# Mutating a nanobody against isoleucine–tRNA ligase

The target is isoleucine–tRNA ligase from a Clostridiales bacterium, possibly just one domain of it.

Target sequence: MKLAVDGEILDVVKDYVLITISAKEGFTVAMENNLFVILETTLTQELLDEGYAREFISKVQQMRKNNGYEMMDRIKIFYDGDDEIAKAVNIYMDYIMKETLADALERTGDDSFEKQDLNGHDTGMKLEKL

Starting nanobody, numbered sequentially along the chain: EVQLVESGGGLVEAGGSLRLSCVASGLTSDINAMAWFRQVPGQEREFVSHIAWEYGSTYYADSVKGRFTISRDNAKNAMYLQMNELKPDDTAVYYCAANAGGIVYSRKARYYDFWGQGTQVTVSS

Backbone model:
């Protein structure tokens, strides 16, 4: 295939062609094998809330390991998070408690809590083995 | 102190519906969450459903999912349990429970500070 670029003629082999596709704002385009997939890339609050819940679980599981808890130990969780974290925790509370083997979850503030980063939200956390 | 009063229990045929109400009074600003438990004589209280007071998130025991719906009316300090497709196995005394002091969720009865007197639900076959 021959293209004119800036007044020069190029012989282009299909394998060397870079096709650039720009998506409308709020969408992303992916291309593979001459197929185009357009995805909405605007994060919804629902997706953000699920992400916070998964990070919360991950940090608790890491803290269980670091504290030397046994696999079947039951815990109480304390956390000091902002309202966005608290909302996500409330939506996914049953999921969080099942995945972490928690019997209770309490939102309270204490400067001694271990600082965790939950997708950009600084959150104090503490576990109590039951 | 918080007082909880249940109502709406009764006798219903299998497949029927009942709506339970729980009205909270007293120092209700301390409530973080409310829940329904049920008890068959000789057994421990069993978790039924929970509602987060601030955010309205709802949770259910597996045995009642899709049949029971918990809701609230903050203006009345009230919680409701709509029970549809009732089965004889749902026969129990139903208790309203509330917690204060920071706990936002538990399926364990021991973490609830305030309890109503209970209302009997009987489902005939």

All structures and binding effects here come from computation, and none has been measured.

## The CDR2 and CDR3 side chains

Q: A colleague expects Y111P to bind more poorly than the template, our best design so far. Do the predictions agree?

A: Yes, predicted binding is far weaker. The binder's Tyr111, in CDR3, rests against target Ala104, and with proline there is no reliable bound structure. Losing the broad ring, or constraining the backbone, may be responsible.

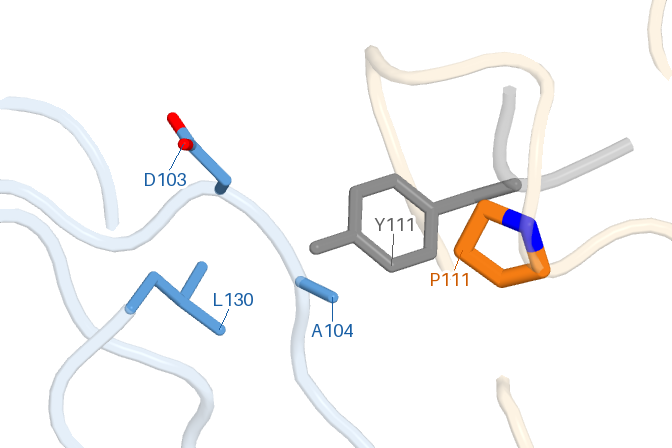
Y111P near target Asp103, Ala104 and Leu130, with the old side chain in gray, the new one in orange and target residues in blue. These views use one predicted model apiece and draw its polar contacts as dashes; some don't hold up in repeat predictions, and the text doesn't count them.

Q: Is the Y55T, R107S, Y111I variant a predicted gain, a loss or neutral for binding?

A: A large loss, with no dependable placement on the target. In the template, CDR2's Tyr55 lies against target Ala86, Lys87 and Asn90, binder Arg107 forms a salt bridge with target Asp94, and Tyr111 covers target Ala104. The smaller replacements give up two rings and a positive charge, but none can be blamed individually.

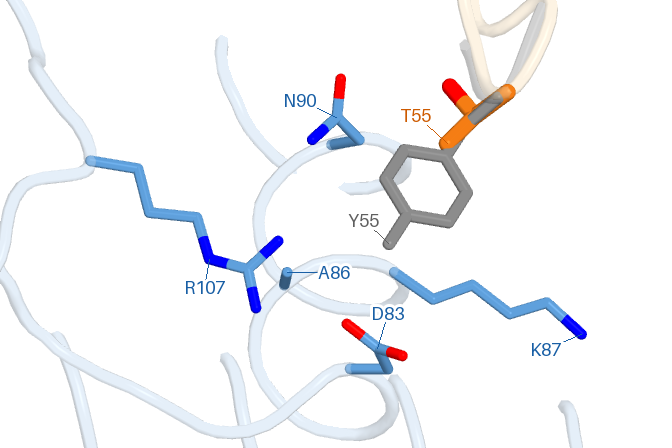
Y55T laid onto the template's pose, near target Ala86, Lys87 and Asn90.

Q: Would Y59R, Y105H and K108H together be expected to hurt the binder's grip?

A: Yes, badly, and the model cannot settle on a complex. Binder Tyr59 and Tyr105 both lie against target Met93 and Asp94, with Tyr105 also reaching Met97, while binder Lys108 meets target Asp103. Arginine and histidine may be too polar for this methionine-rich helix face, though the mutations' effects cannot be separated.

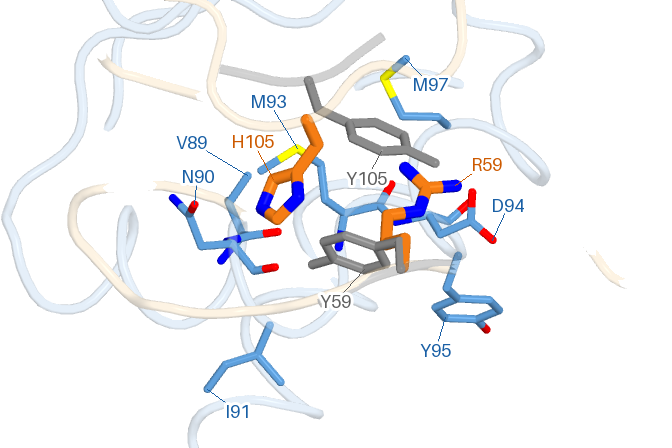
Y59R and Y105H laid onto the template's pose, near target Met93, Asp94 and Met97.

## CDR3 and the target's strand

Q: Is my colleague right that N99H should bind more poorly than the template?

A: No, it is predicted to bind much more strongly. Asn99 in CDR3 has no lasting contact with the target, whereas histidine leans on target Glu106 and hydrogen bonds to it, plausibly thanks to its longer reach.

Other contacts rearrange too. Binder Gly102 trades its backbone bond with target Arg107 for one to Glu106, and binder Tyr59 gives up backbone partners at target Ile91 and Met93. Binder Glu54 gains a salt bridge with target Arg107, but also comes close to the like-charged Asp83. N99H joins the template.

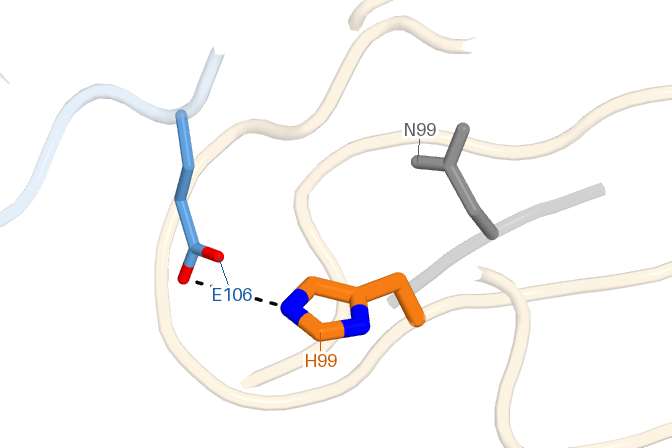
N99H beside target Glu106.

Q: How would you label the modelled binding of Y59S, V104N, S106H: gain, loss or neutral?

A: A large loss, and no convincing complex emerges. The template's Tyr59 covers target Met93, and its Val104 only grazes target Leu105 and Glu106. Its Ser106 sits against target Ala104 and hydrogen bonds to the backbone of Asp103. Lost packing or new crowding could each contribute.

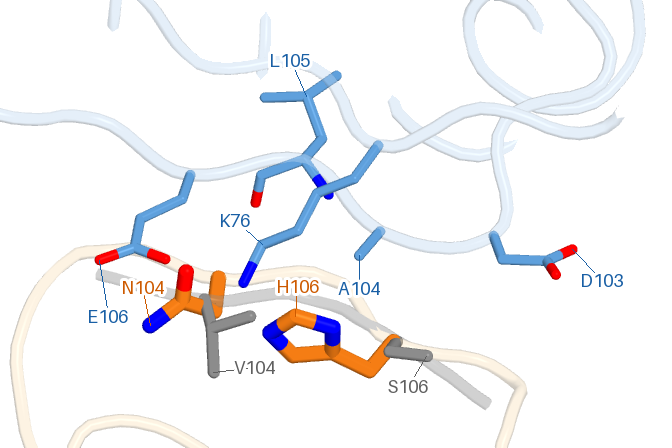
S106H and V104N near target Asp103, Ala104, Leu105 and Glu106.

Q: Would I103Y loosen the predicted hold on the target?

A: No, binding should stay about level. Like isoleucine, tyrosine at this CDR3 position lies against target Arg107 and keeps the backbone-to-backbone hydrogen bond with it. Binder His99 loses touch with target Glu106 without an evident net cost, so that contact may not be the whole explanation for N99H. The template keeps Ile103.

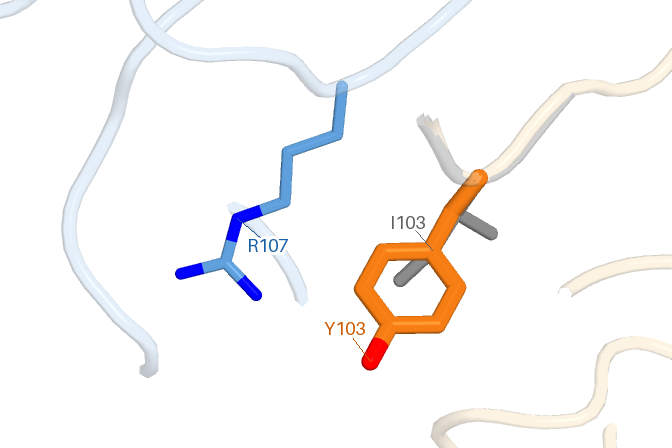
I103Y beside target Arg107.

Q: My colleague thinks I103L, Y105G, R107L will bind more poorly than the template. Is that the prediction?

A: Yes, by a wide margin. Binder Gly105 keeps the backbone pairing with target Leu105, but has no side chain to cover Met93 and Met97 or bond to Asp94. Binder Leu107 cannot form the salt bridge to that aspartate, and binder Leu103 no longer pairs with target Arg107. The nanobody shifts position, and the new contacts it makes, such as its His50 against target Met93, apparently fail to compensate.

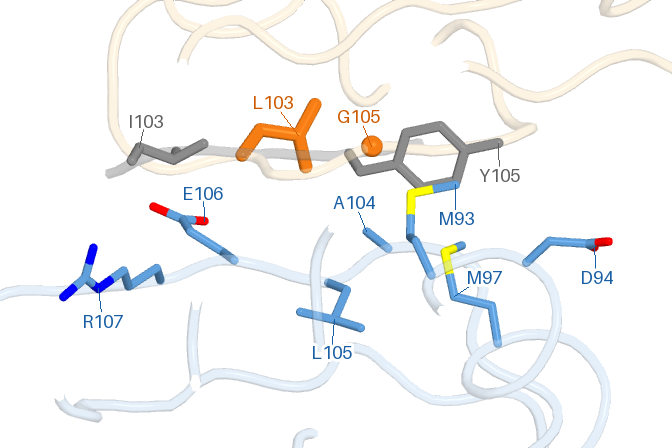
Y105G and I103L near target Met93, Asp94, Met97, Leu105 and Arg107.

## The tyrosine contacts

Q: Gain, loss or neutral: what is the binding prediction for Y55R, Y105H, Y111R?

A: A large loss, with no trustworthy binding mode. In the template, Tyr55 touches target Ala86, Tyr105 covers the two methionines, and Tyr111 now lies among target Lys76, Asp103, Ala104 and Leu130. More polar residues probably replace these rings poorly, and an arginine near Lys76 could add repulsion, but no single cause is isolated.

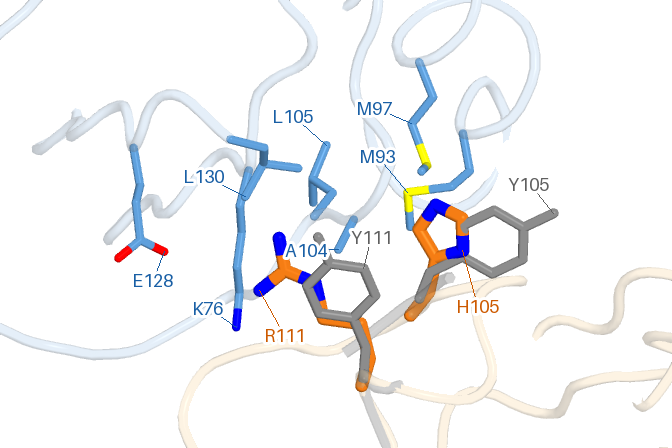
Y105H and Y111R laid onto the template's pose, near target Lys76, Met93, Met97 and Leu130.

## Small residues in CDR3

Q: Would S106H on its own hurt the computed grip?

A: Yes, severely, leaving no reliable complex. Binder Ser106 fits against target Ala104 while bonding to the backbone of Asp103, and a histidine ring is probably too large there. This mutation could by itself account for the earlier Y59S, V104N, S106H result, so the other two remain unjudged.

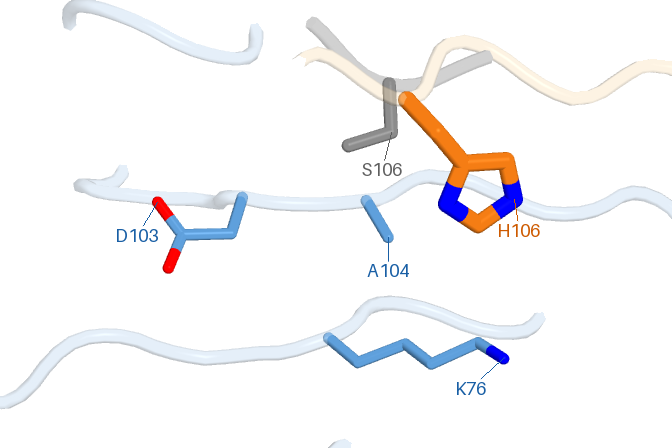
S106H near target Lys76, Asp103 and Ala104.

Q: Is G101L predicted to bind more poorly than the template, as my colleague suspects?

A: Yes, far more poorly. Glycine and leucine both just brush target Glu106, so the contacts do not explain it. The loop may need a backbone shape that glycine adopts more easily.

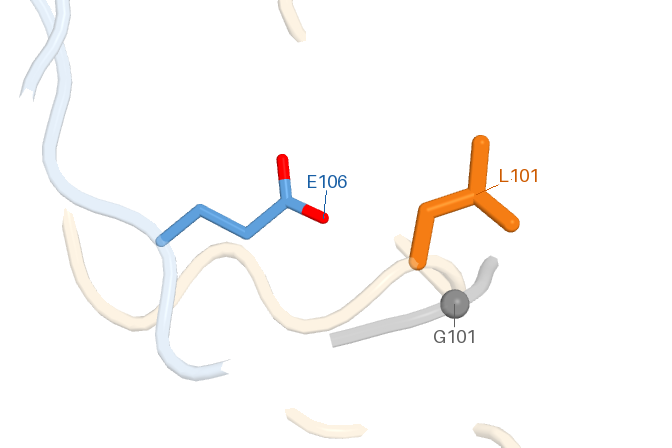
G101L beside target Glu106.

Q: Should G102S be labelled a gain, a loss or neutral for predicted binding?

A: A large loss. Binder Gly102 hydrogen bonds to target Glu106 through its backbone, and with serine the model finds no convincing fit. Even a small side chain may crowd the target or distort the loop.

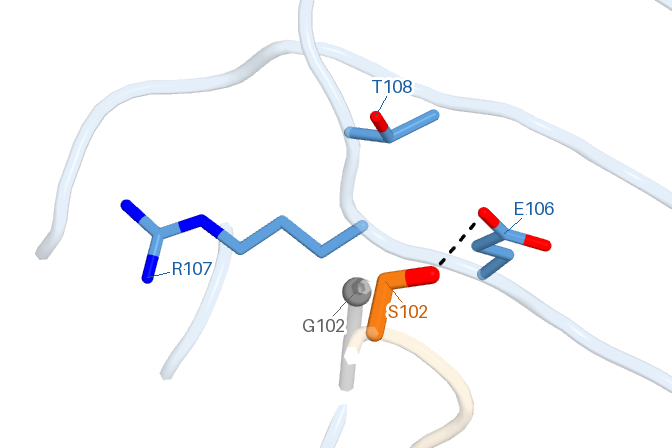
G102S near target Glu106, Arg107 and Thr108.

## Around the charged contacts

Q: Would I103E be expected to weaken the binder's grip?

A: No, it should improve it. Glutamate keeps the backbone pairing with target Arg107, although isoleucine's packing against that residue is gone. A negative charge near the arginine is a plausible benefit, but no salt bridge appears, so this remains an inference. I103E is carried into the template.

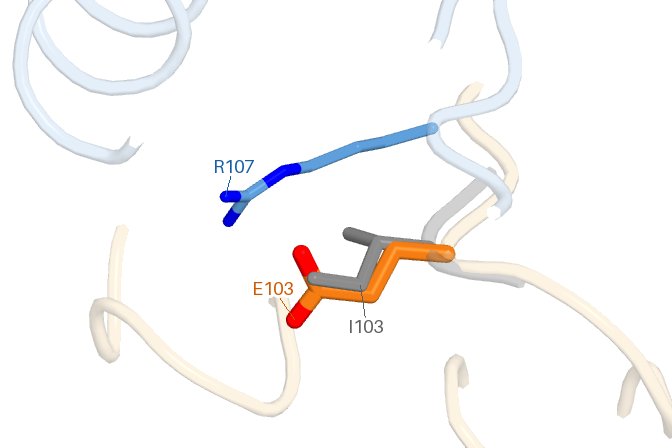
I103E beside target Arg107.

Q: My colleague expects the binder's R107P variant to bind more poorly. What does the model say?

A: It agrees, predicting plainly weaker binding. Proline cannot make the salt bridge to target Asp94, and only skims Met97 and Asp103. Hydrogen bonds from binder Tyr105 to target Asp94 and from binder Tyr59 to the target's Asn90 backbone also disappear, as does binder Glu54's salt bridge. The binder's arginine may therefore steady more than its own contact.

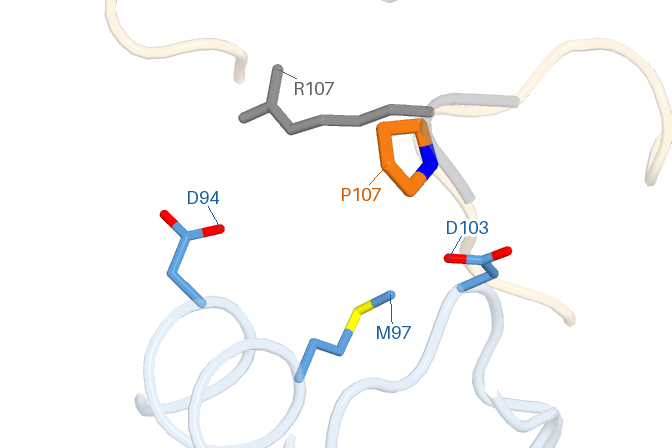
R107P near target Asp94, Met97 and Asp103.

Q: For computed binding, is G102D a gain, a loss or neutral?

A: A large loss, with no dependable bound structure. Aspartate would put a negative charge near target Glu106, the glycine's hydrogen-bond partner. Since uncharged serine also fares badly, a need for glycine's size or flexibility is the simpler reading.

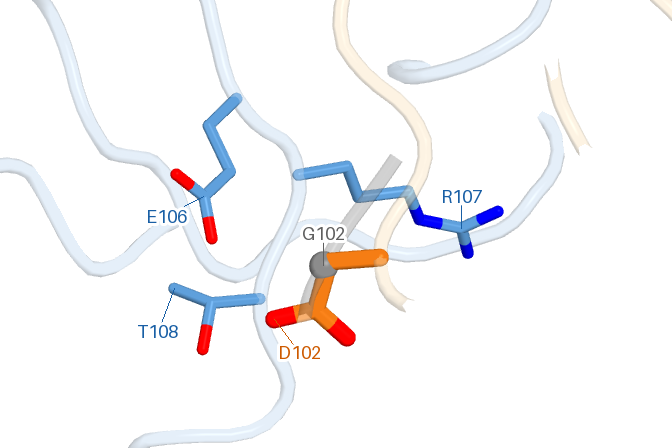
G102D near target Glu106, Arg107 and Thr108.

## The helix face and target Arg107

Q: Would E54Y, Y55F and Y59F together hurt predicted binding?

A: No, they are expected to strengthen it. In CDR2, E54Y removes a negative charge close to target Asp83, along with the salt bridge to target Arg107, and the new tyrosine makes no lasting contact. Binder Tyr55 by now hydrogen bonds to those same two target residues. Phenylalanine gives up these bonds and rests on target Asp83, Ala86 and Lys87. Binder Phe59 stays on target Met93 without tyrosine's bond to the Asn90 backbone.

Less repulsion and retained ring packing may outweigh the lost polar contacts, though the credit cannot be divided. All three mutations enter the template.

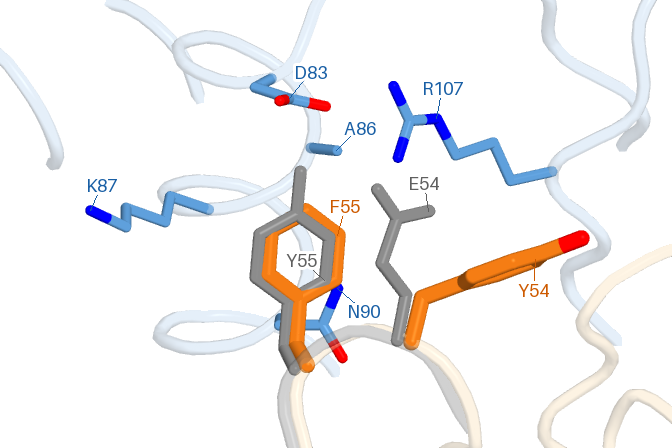
Y55F and E54Y near target Asp83, Ala86, Lys87 and Arg107.

Q: Does the prediction support my colleague's view that E103M binds more poorly than the template?

A: Yes, modelled binding is much weaker. Methionine keeps the backbone pairing with target Arg107 and adds packing against it, while binder Phe55 moves from target Asp83 toward Asn90. The result fits a preference for negative charge at binder position 103, although these modest contact changes do not explain so large a drop. Glu103 stays.

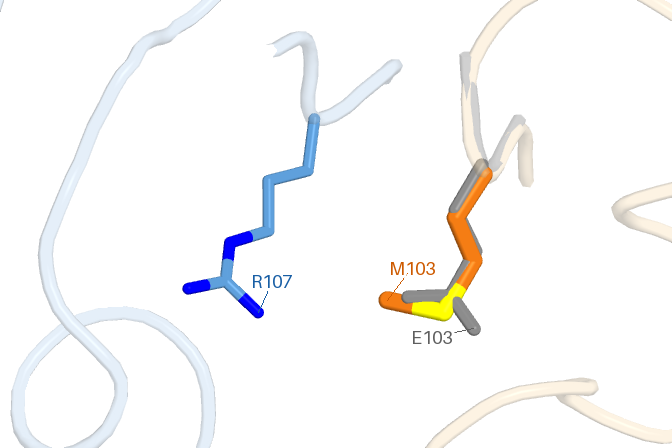
E103M beside target Arg107.

## What this target asks of a binder

The best design carries E54Y, Y55F, Y59F, N99H and I103E. It is predicted to bind far better than the starting nanobody, with a confidently modelled interface.

Final sequence: EVQLVESGGGLVEAGGSLRLSCVASGLTSDINAMAWFRQVPGQEREFVSHIAWYFGSTFYADSVKGRFTISRDNAKNAMYLQMNELKPDDTAVYYCAAHAGGEVYSRKARYYDFWGQGTQVTVSS

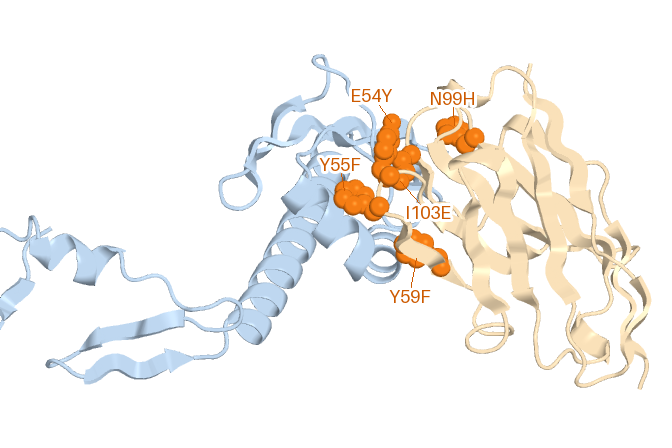
The whole final complex, with the target in pale blue, the binder in pale orange and side chains that differ from the start as orange spheres.

Along the target's helix, the predictions favor aromatic rings: binder Phe55 over Ala86 and Lys87, Phe59 on Met93, and Tyr105 across Met93 and Met97. The evidence for these comes from combined mutations, as does the case for an uncharged binder residue 54 near target Asp83. Target Asp94 is well served by a hydrogen bond from binder Tyr105 and a salt bridge from binder Arg107.

Along the target's strand, they favor CDR3 backbone pairing with Leu105 and Arg107. The preferred binder side chains are histidine at 99 facing target Glu106, glutamate at 103 near target Arg107, a small serine at 106, and tyrosine at 111 over target Ala104 and Leu130.

The predictions argue against replacing binder Gly101 or Gly102, adding bulk at 106, putting proline at 107 or 111, or trading Glu103 for a hydrophobic residue. They also disfavor every tested combination that swaps an interface ring for a smaller or more polar side chain.